# Fitting a minibinder to a bacterial ATPase

A tyrosine on one helix of this target, an ATPase from Pseudomonadota, offers a binder both a ring to lean on and a hydroxyl for hydrogen bonding. Around it lie hydrophobic side chains, acidic residues and several loops. All structures and binding effects here are computed predictions, with no experiment behind them.

The target, which may be one domain of the protein: MTVIISRAEHNQYFIGIDGGASKCRARLVSSDFSLRGEGLAGPANPLHGIEEAQEAIVASTAAALKDAGLPESDMKNLIAGVGLAGVNLPTCSAAMSNWDHPFKKMFLTTDLHVACIGAHQGADGAVIIVGTGSCGISCVKGKTHILGAHGFPHGDKASGAWLGLEGLKVTLLALDGVLEHSYLTDRIMQHLGCKTDLEVVEKMSRVSSRVYAKLAPLVFEAADHDDAQAQAILREAADYIKAISDKLLDSNPPRLSMIGGLTERMMRWLDKDVAARFSPPLDPPEVGAVYYAHEELFGYHEAV

The starting binder, 68 residues long: MLSPEEKKAVRRLATHALRYVGSRDEEERRGLEERMEEILREDLGLPPEVVADALREVVRAAAEALRQ

Co-folded model of the target and the binder:
């Protein structure tokens, strides 16, 4: 205890970074987790560009320093915990590990890992993530298991992108006359500003999963207006969440949480016994990244 | 000798204690106290009658370390 506390001295700042496919979030804290500043930048997935990911990490950190009223030059004094999308892949991990980074120290892991750490404040546990994409992860007794995380469009079931795609499919079938028009199909056409199927195809051609995910609120809205097709889509999503929660519970995690932007809405669609499996997350992923940095810093000093 | 799991539990306890001392949010402090009590009781196997005393000592040590 004393050695760890002495090495973390009251003026040592940490930066916790959640580098996701859509946003990079940074949280600047003192060694006692007191919030000093927050920063936000663009995507930080090294699969889409190593330099872009590095720039997002630096930009979000600079924004957090500015929010704290601190100079950007203080970046060299920070101990960074970085949870980053795509670093489960060896090429990305190697590139980010070899980065001549601007911090005092940097400890790198996956975005899924820091999300799980944050939700359970460093204890063992599991999470299901429902945002633009979807996945599950358990971290129990030093072992991690990942479910899903295959990406859009071939994976990410129950995610915002998946919900949006399923809504679009129903809408195109309604425009063909194969399905009847419904609240959902009319709302999607209104949102897109389209009048024909060809306009829809053109507008949705070569767009990212994030664009599809913007349609997800319309699926929930339609289901609340008794749209049977929207309700069927959400029941399929809820069945998937049950299935992956069943698999995550096989490792006996002491806690299971759901996180991501769709959590509140999706929880309402789960059967009561499935919903009862979930505890509220304790901290966000960027705080989980701070916990990760604390743990890794202890291991670093013990080895020296 | 502590097991790897017990060593990790001690590190989590220390981290929670530092955060507890630094927090001014009563709800956050309550939650951290609960996590620390769970670690002491369940992960470190302390009998219930000493958990409160152990918690006070851990928090005292964290507070002293932050003053240095």
């Amino acid at each position: 205890m004393t050695v760890i506390i002495s090495r973390a001295e009251h003026n040592q700042y940490f930066i916790g970074i959640d580098g996701g496919a859509s946003k990079c979030r940074a949280r600047l804290v003192s060694s006692d987790f007191s919030l000093r500043g927050e920063g936000l930048a663009g995507p930080a997935n090294p699969l889409h560009g190593i330099e872009e990911a590095q720039e997002a990490i630096v930009a979000s950190t600079a924004a957090a320093l500015k929010d704290a009223g601190l100079p950007e030059s203080d970046m060299k004094n920070l101990i960074a915990g970085v949870g980053l999308a795509g670093v489960n892949l060896p090429t990305c991990s190697a590139a980010m590990s070899n980065w001549d980074h601007p911090f005092k120290k940097m400890f790198l892991t996956t975005d899924l890992h820091v999300a799980c750490i944050g939700a359970h404040q460093g204890a063992d546990g599991a999470v299901i993530i429902v945002g633009t994409g979807s996945c599950g992860i358990s971290c129990v007794k030093g072992k991690t298991h990942i479910l899903g995380a295959h990406g859009f469009p071939h994976g990410d079931k129950a995610s915002g992108a998946w919900l949006g795609l399923e809504g679009l499919k129903v809408t195109l079938l309604a425009l063909d006359g194969v399905l009847e028009h419904s609240y959902l199909t009319d709302r999607i056409m209104q949102h897109l500003g389209c009048k024909t199927d060809l306009e829809v195809v053109e507008k949705m051609s070569r767009v990212s999963s994030r664009v599809y995910a913007k349609l997800a609120p319309l699926v929930f809205e339609a289901a609340d207006h008794d749209d049977a097709q929207a309700q069927a889509i959400l029941r399929e999503a809820a069945d998937y969440i049950k299935a992956i929660s069943d698999k995550l519970l096989d490792s006996n995690p002491p806690r299971l949480s759901m996180i991501g932007g769709l959590t509140e809405r999706m929880m309402r669609w789960l059967d009561k016994d499935v919903a009862a499996r979930f505890s509220p997350p304790l901290d966000p992923p960027e705080v989980g990244a701070v916990y990760y940095a604390h743990e890794e810093l202890f291991g670093y000093h013990e080895a020296v | 000798m502590l097991s790897p799991e017990e060593k990790k539990a001690v590190r989590r306890l220390a981290t929670h204690a530092l955060r507890y001392v630094g927090s001014r949010d009563e709800e956050e402090r309550r939650g951290l106290e609960e996590r620390m009590e769970e670690i002491l009781r369940e992960d470190l196997g302390l009998p219930p009658e000493v958990v409160a005393d152990a918690l006070r000592e851990v928090v005292r040590a964290a507070a002293e370390a932050l003053r240095q």

That tyrosine is Tyr291, and His16 and Arg19 on the binder's first helix both hydrogen-bond to it. The binder's second helix touches target Leu282, while its third reaches target Met1, Ile5 and Asp32. Each round alters the current lead, the best design so far, beginning with this one.

## 1. Positions 35 and 61

What happens if binder Arg35 changes to Asp and Ala61 to Thr? The modelled interface deteriorates sharply, and the starting design stays. Arg35, in the second helix, rests against target Leu282, while Ala61, in the third, only grazes target Met1 and Ile5. The variant cannot be placed reliably on the target, and this round cannot tell us which swap is responsible.

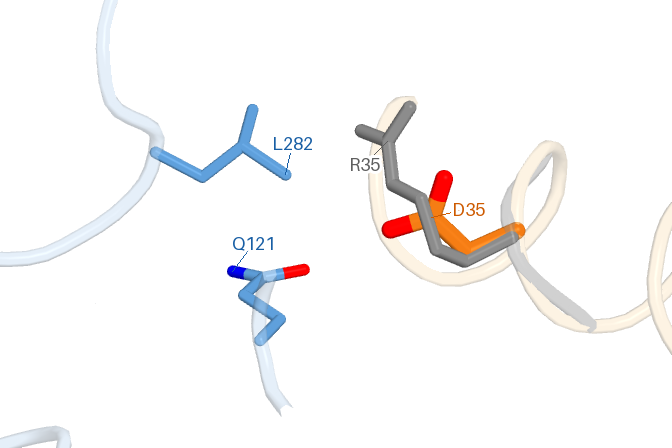
Binder Arg35 to Asp, laid onto the earlier pose, with the old side chain gray, the new one orange, and target Gln121 and Leu282 blue. Only one of the repeated predictions is pictured each time, with dashes for its possible hydrogen bonds; the discussion ignores those that don't recur across predictions.

## 2. Positions 11 and 12

How does the binder's first helix take Arg11 to Phe together with Arg12 to His? This design is predicted to bind far more weakly and is set aside. Phe11 lies against target Ile4, His294, Glu295 and Phe298 but gives up arginine's salt bridge to Glu295. His12 keeps the hydrogen bond to the backbone of target Gly122 and loses touch with Ala123. Either loss could matter, and the added packing does not rescue the pair.

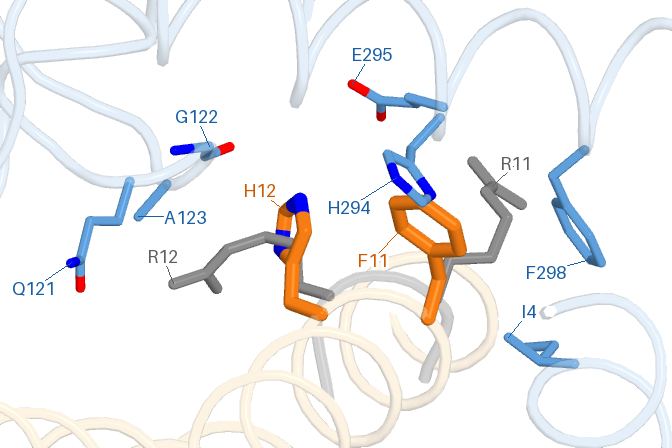
Binder Arg11 to Phe and Arg12 to His, with target residues including Gly122, Ala123, Glu295 and Phe298.

## 3. Positions 35 and 62

What about binder Arg35 to Val with Ala62 to Met? Predicted binding is much weaker, so neither swap is kept. Valine is far shorter than the arginine that reaches target Leu282, and methionine adds bulk where the third helix just brushes target Ile5. No dependable binding arrangement emerges, which leaves the cause open.

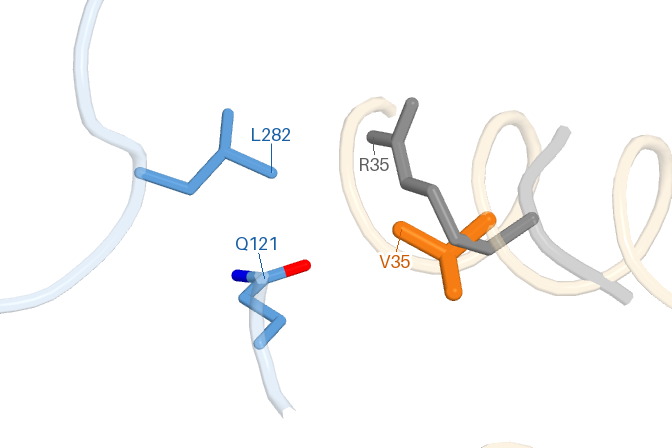
Binder Arg35 to Val beside target Gln121 and Leu282.

## 4. Position 12

What does binder Arg12 to Glu do on its own? The modelled interface deteriorates severely, and arginine stays. Arg12 lies along target Gly122 and Ala123, hydrogen-bonding to the Gly122 backbone, whereas the glutamate variant finds no convincing placement. Arginine can donate hydrogen bonds to a backbone carbonyl and a charged glutamate cannot, which may be part of the reason.

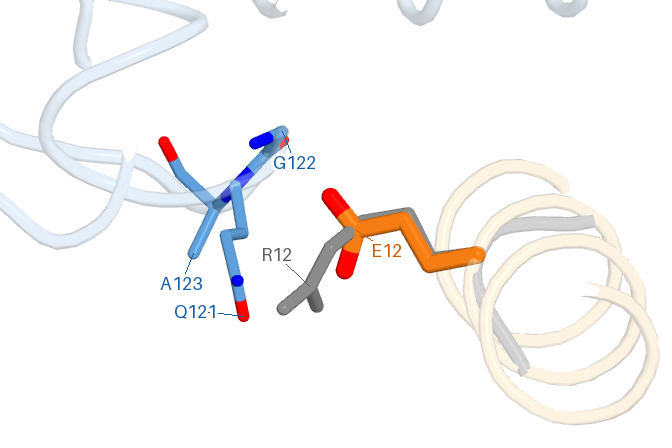
Binder Arg12 to Glu, laid onto the earlier pose, with target Gln121, Gly122 and Ala123.

## 5. Position 2

What would you expect from Leu2 to Arg, in the binder's opening loop? The design is predicted to bind more tightly and becomes the current lead. Neither side chain keeps a steady hold on the target, so direct contact does not explain the gain. Elsewhere, binder Val10 now meets target Met1, binder Ala14 meets target Ile5, and binder Arg11 moves its salt bridge from target Glu295 to Glu302.

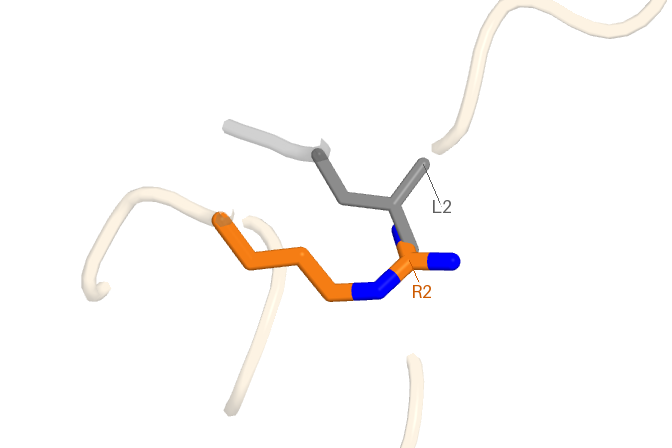
Binder Leu2 to Arg, with no target residue near enough to draw.

## 6. Position 12

How does the current lead respond to Arg12 to Gln? Its modelled interface deteriorates, and the swap is dropped. Gln12 only skims target Gly122 and Glu295, without the backbone hydrogen bond or the contact with Ala123. Binder Arg11 regains its salt bridge to target Glu295, but that is not enough. Glutamine can donate hydrogen bonds, so arginine's reach or charge probably matters too.

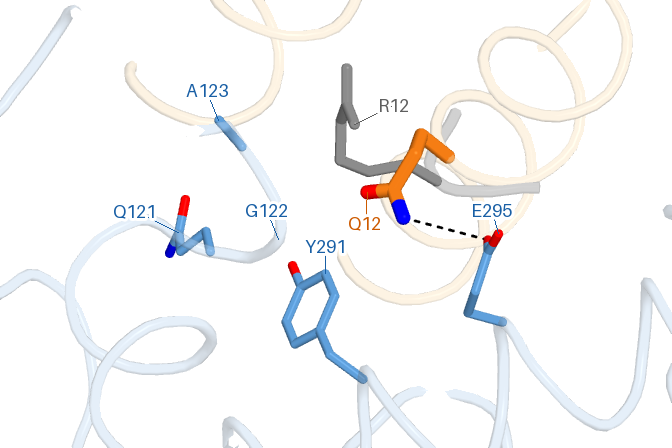
Binder Arg12 to Gln among target Gln121, Gly122, Ala123, Tyr291 and Glu295.

## 7. Position 61

And Ala61 to Glu, in the binder's third helix? The modelled interface improves, and Glu61 joins Arg2 in the current lead. Alanine touches target Ile5; glutamate keeps that contact and also reaches target Thr2, forming a hydrogen bond. A longer polar side chain seems to suit this spot, with its carbon stem for packing and its tip for accepting hydrogen bonds.

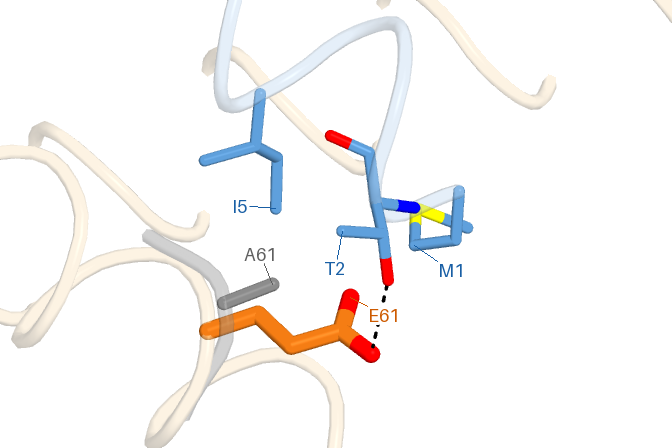
Binder Ala61 to Glu with target Met1, Thr2 and Ile5.

## 8. Positions 14 and 18

What follows from Ala14 to Ser and Leu18 to Ile, both in the binder's first helix? The pair is expected to bind far more weakly and is discarded. In the current lead, Ala14 sits against target Ile5 and Phe298, and Leu18 against target Ala8. One swap adds a hydroxyl and the other moves a branch point, but the variant's position is too uncertain to show what either does.

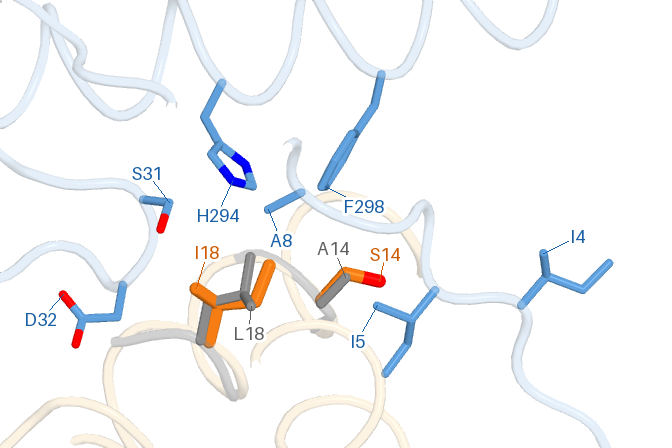
Binder Ala14 to Ser and Leu18 to Ile, with target residues including Ile5, Ala8, Asp32 and Phe298.

## 9. Position 35

How does binder Arg35 to Asp fare alone? The modelled interface deteriorates greatly, leaving the current lead unchanged. Arg35 by now hydrogen-bonds to target Gln121 and lies against both it and Leu282. With aspartate, no trustworthy complex is predicted, so this swap is damaging even without the one that accompanies it in round 1. Aspartate, like valine, is probably too short to make these contacts.

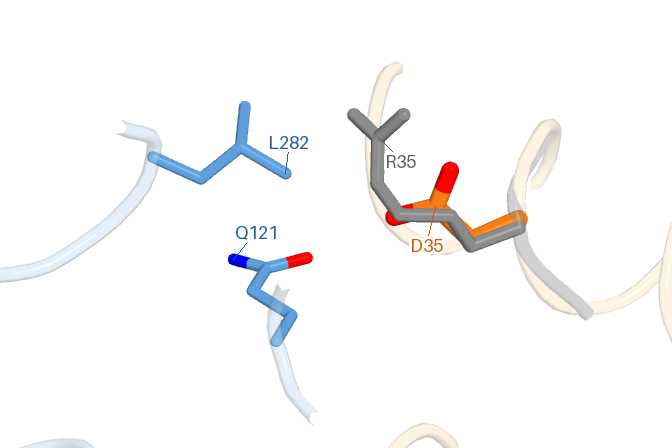
Binder Arg35 to Asp, laid onto the earlier pose, near target Gln121 and Leu282.

## 10. Position 14

What does binder Ala14 to Ser do by itself? It makes predicted binding much weaker, and alanine is retained. Serine still touches target Ile5 and Phe298, but the surroundings shift. Binder Val10 loses target Ile4, and binder Leu13 and Val58 lose target Met1, while binder Leu46 and Leu66 pick up target Met1 and Ser31, respectively. A plausible reading is that a hydroxyl is costly to bury among hydrophobic neighbours.

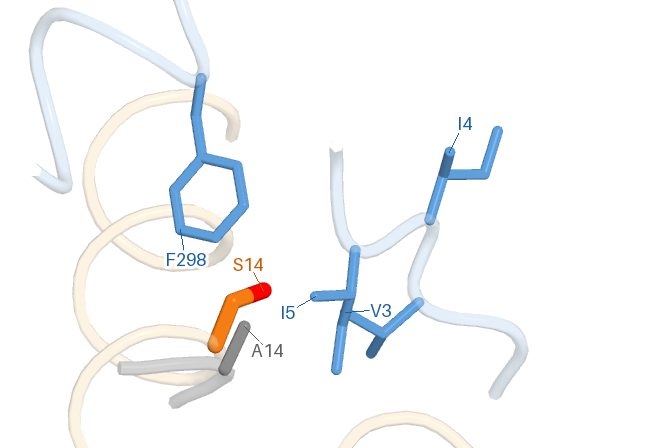
Binder Ala14 to Ser with target Val3, Ile4, Ile5 and Phe298.

## 11. Positions 10 and 14

What if Val10 to Met accompanies Ala14 to Ser in the binder's first helix? Against the current lead, the modelled interface deteriorates steeply, and both swaps are dropped. Val10 rests on target Met1 and Ile4, whereas Met10 scarcely reaches Met1 and Thr2. Ser14 keeps target Phe298 and hydrogen-bonds to the Ile4 backbone, but loses Ile5. Binder Val58 and Glu61 gain contact with target Val3, while binder Leu13 and Leu18 let go of target Met1 and Ala8. Finding a partner for the hydroxyl evidently does not suffice here.

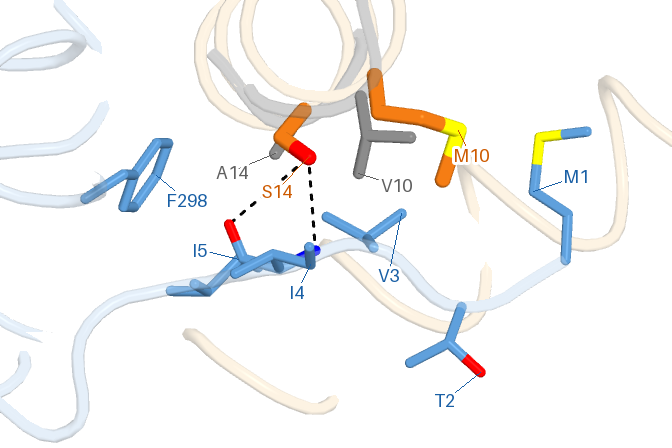
Binder Val10 to Met and Ala14 to Ser, with target Met1 through Ile5 and Phe298.

## 12. Position 11

Where does binder Arg11 to Met take us? To a design predicted to bind far more weakly, so the current lead stands. Arg11 forms salt bridges with target Glu295 and Glu302 and leans on Phe298; methionine keeps only Phe298. Binder Ala14, Thr15 and Arg19 also lose packing against target Phe298, His294 and Tyr291, respectively. Removing the polar links without replacing them appears to loosen the helix.

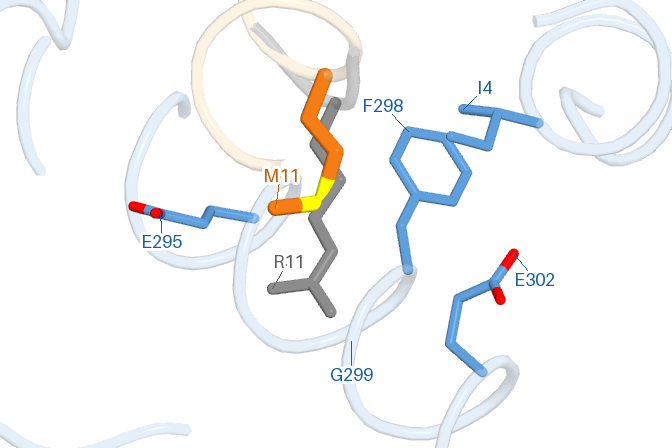
Binder Arg11 to Met, with target residues including Glu295, Phe298 and Glu302.

## 13. Positions 11 and 18

What comes of binder Arg11 to Ser with Leu18 to Ile? The modelled interface improves, and both swaps enter the current lead. The salt bridges at position 11 vanish, but Ser11 hydrogen-bonds to target Arg7 through both side chain and backbone, and still touches Glu295. Ile18 meets target Arg7 and Asp32 in place of leucine's contact with Ala8.

Binder Thr15 and Gly22 gain hydrogen bonds to target His294 and Ser34, although binder Val10, Leu13 and Ala14 shed some packing. Perhaps the small serine makes room for the target's arginine, but neither swap is tested alone, so the credit belongs to the pair.

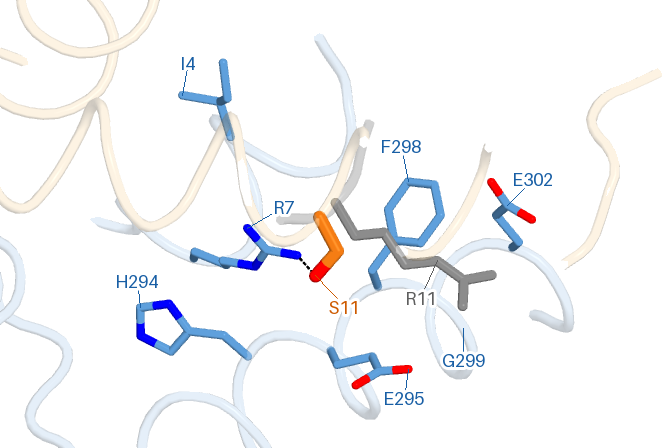
Binder Arg11 to Ser, with target residues including Arg7, His294, Glu295 and Glu302.

## 14. Position 11

What is the effect of binder Ser11 to Glu? Binding is computed to be much weaker, and serine stays. The hydrogen bonds from this position to target Arg7 disappear, and the new carboxylate sits close to target Glu295. Glu11 does touch target Gly299 and hydrogen-bond to the Tyr300 backbone, but repulsion between like charges and the lost bonds probably outweigh these gains.

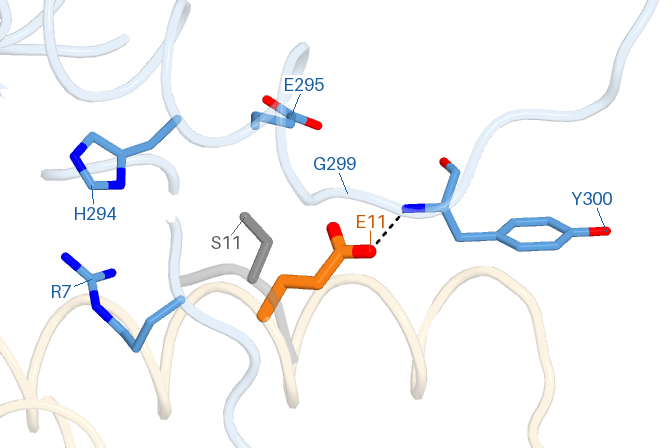
Binder Ser11 to Glu with target Arg7, His294, Glu295, Gly299 and Tyr300.

## The resulting design

The best design comes from round 13. It carries Leu2 to Arg, Arg11 to Ser, Leu18 to Ile and Ala61 to Glu. Its interface is modelled with confidence, and it is predicted to bind far more tightly than the start.

Its sequence: MRSPEEKKAVSRLATHAIRYVGSRDEEERRGLEERMEEILREDLGLPPEVVADALREVVREAAEALRQ

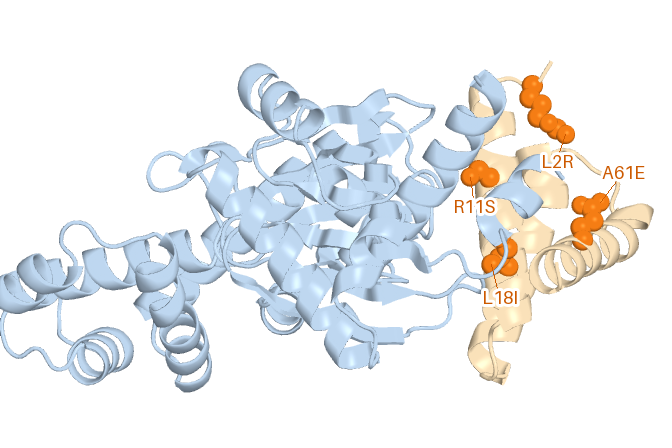
The whole final complex, with the target pale blue, the binder pale orange and the changed side chains as orange spheres.

So what does this target want? The predictions favor a first helix anchored by polar side chains. Binder His16 and Arg19 hydrogen-bond to target Tyr291, Arg19 also pairs with target Asp283, and binder Thr15 bonds to target Arg7 and His294, though none of these positions is varied. The long arginines at binder positions 12 and 35 are favored for reaching the target loops around Gly122 and Leu282.

Binder position 11 does best with a well-matched polar partner: arginine for the target's glutamates or, better still in the company of Ile18, serine for target Arg7. Position 14 prefers small, nonpolar alanine. Glutamate is favored at 61, though in the final model it touches only target Met1, and arginine at 2 helps without any steady contact.

The predictions argue against shortening either of those long arginines or making them acidic, putting a hydroxyl at binder position 14, and placing a hydrophobic or negatively charged side chain at position 11.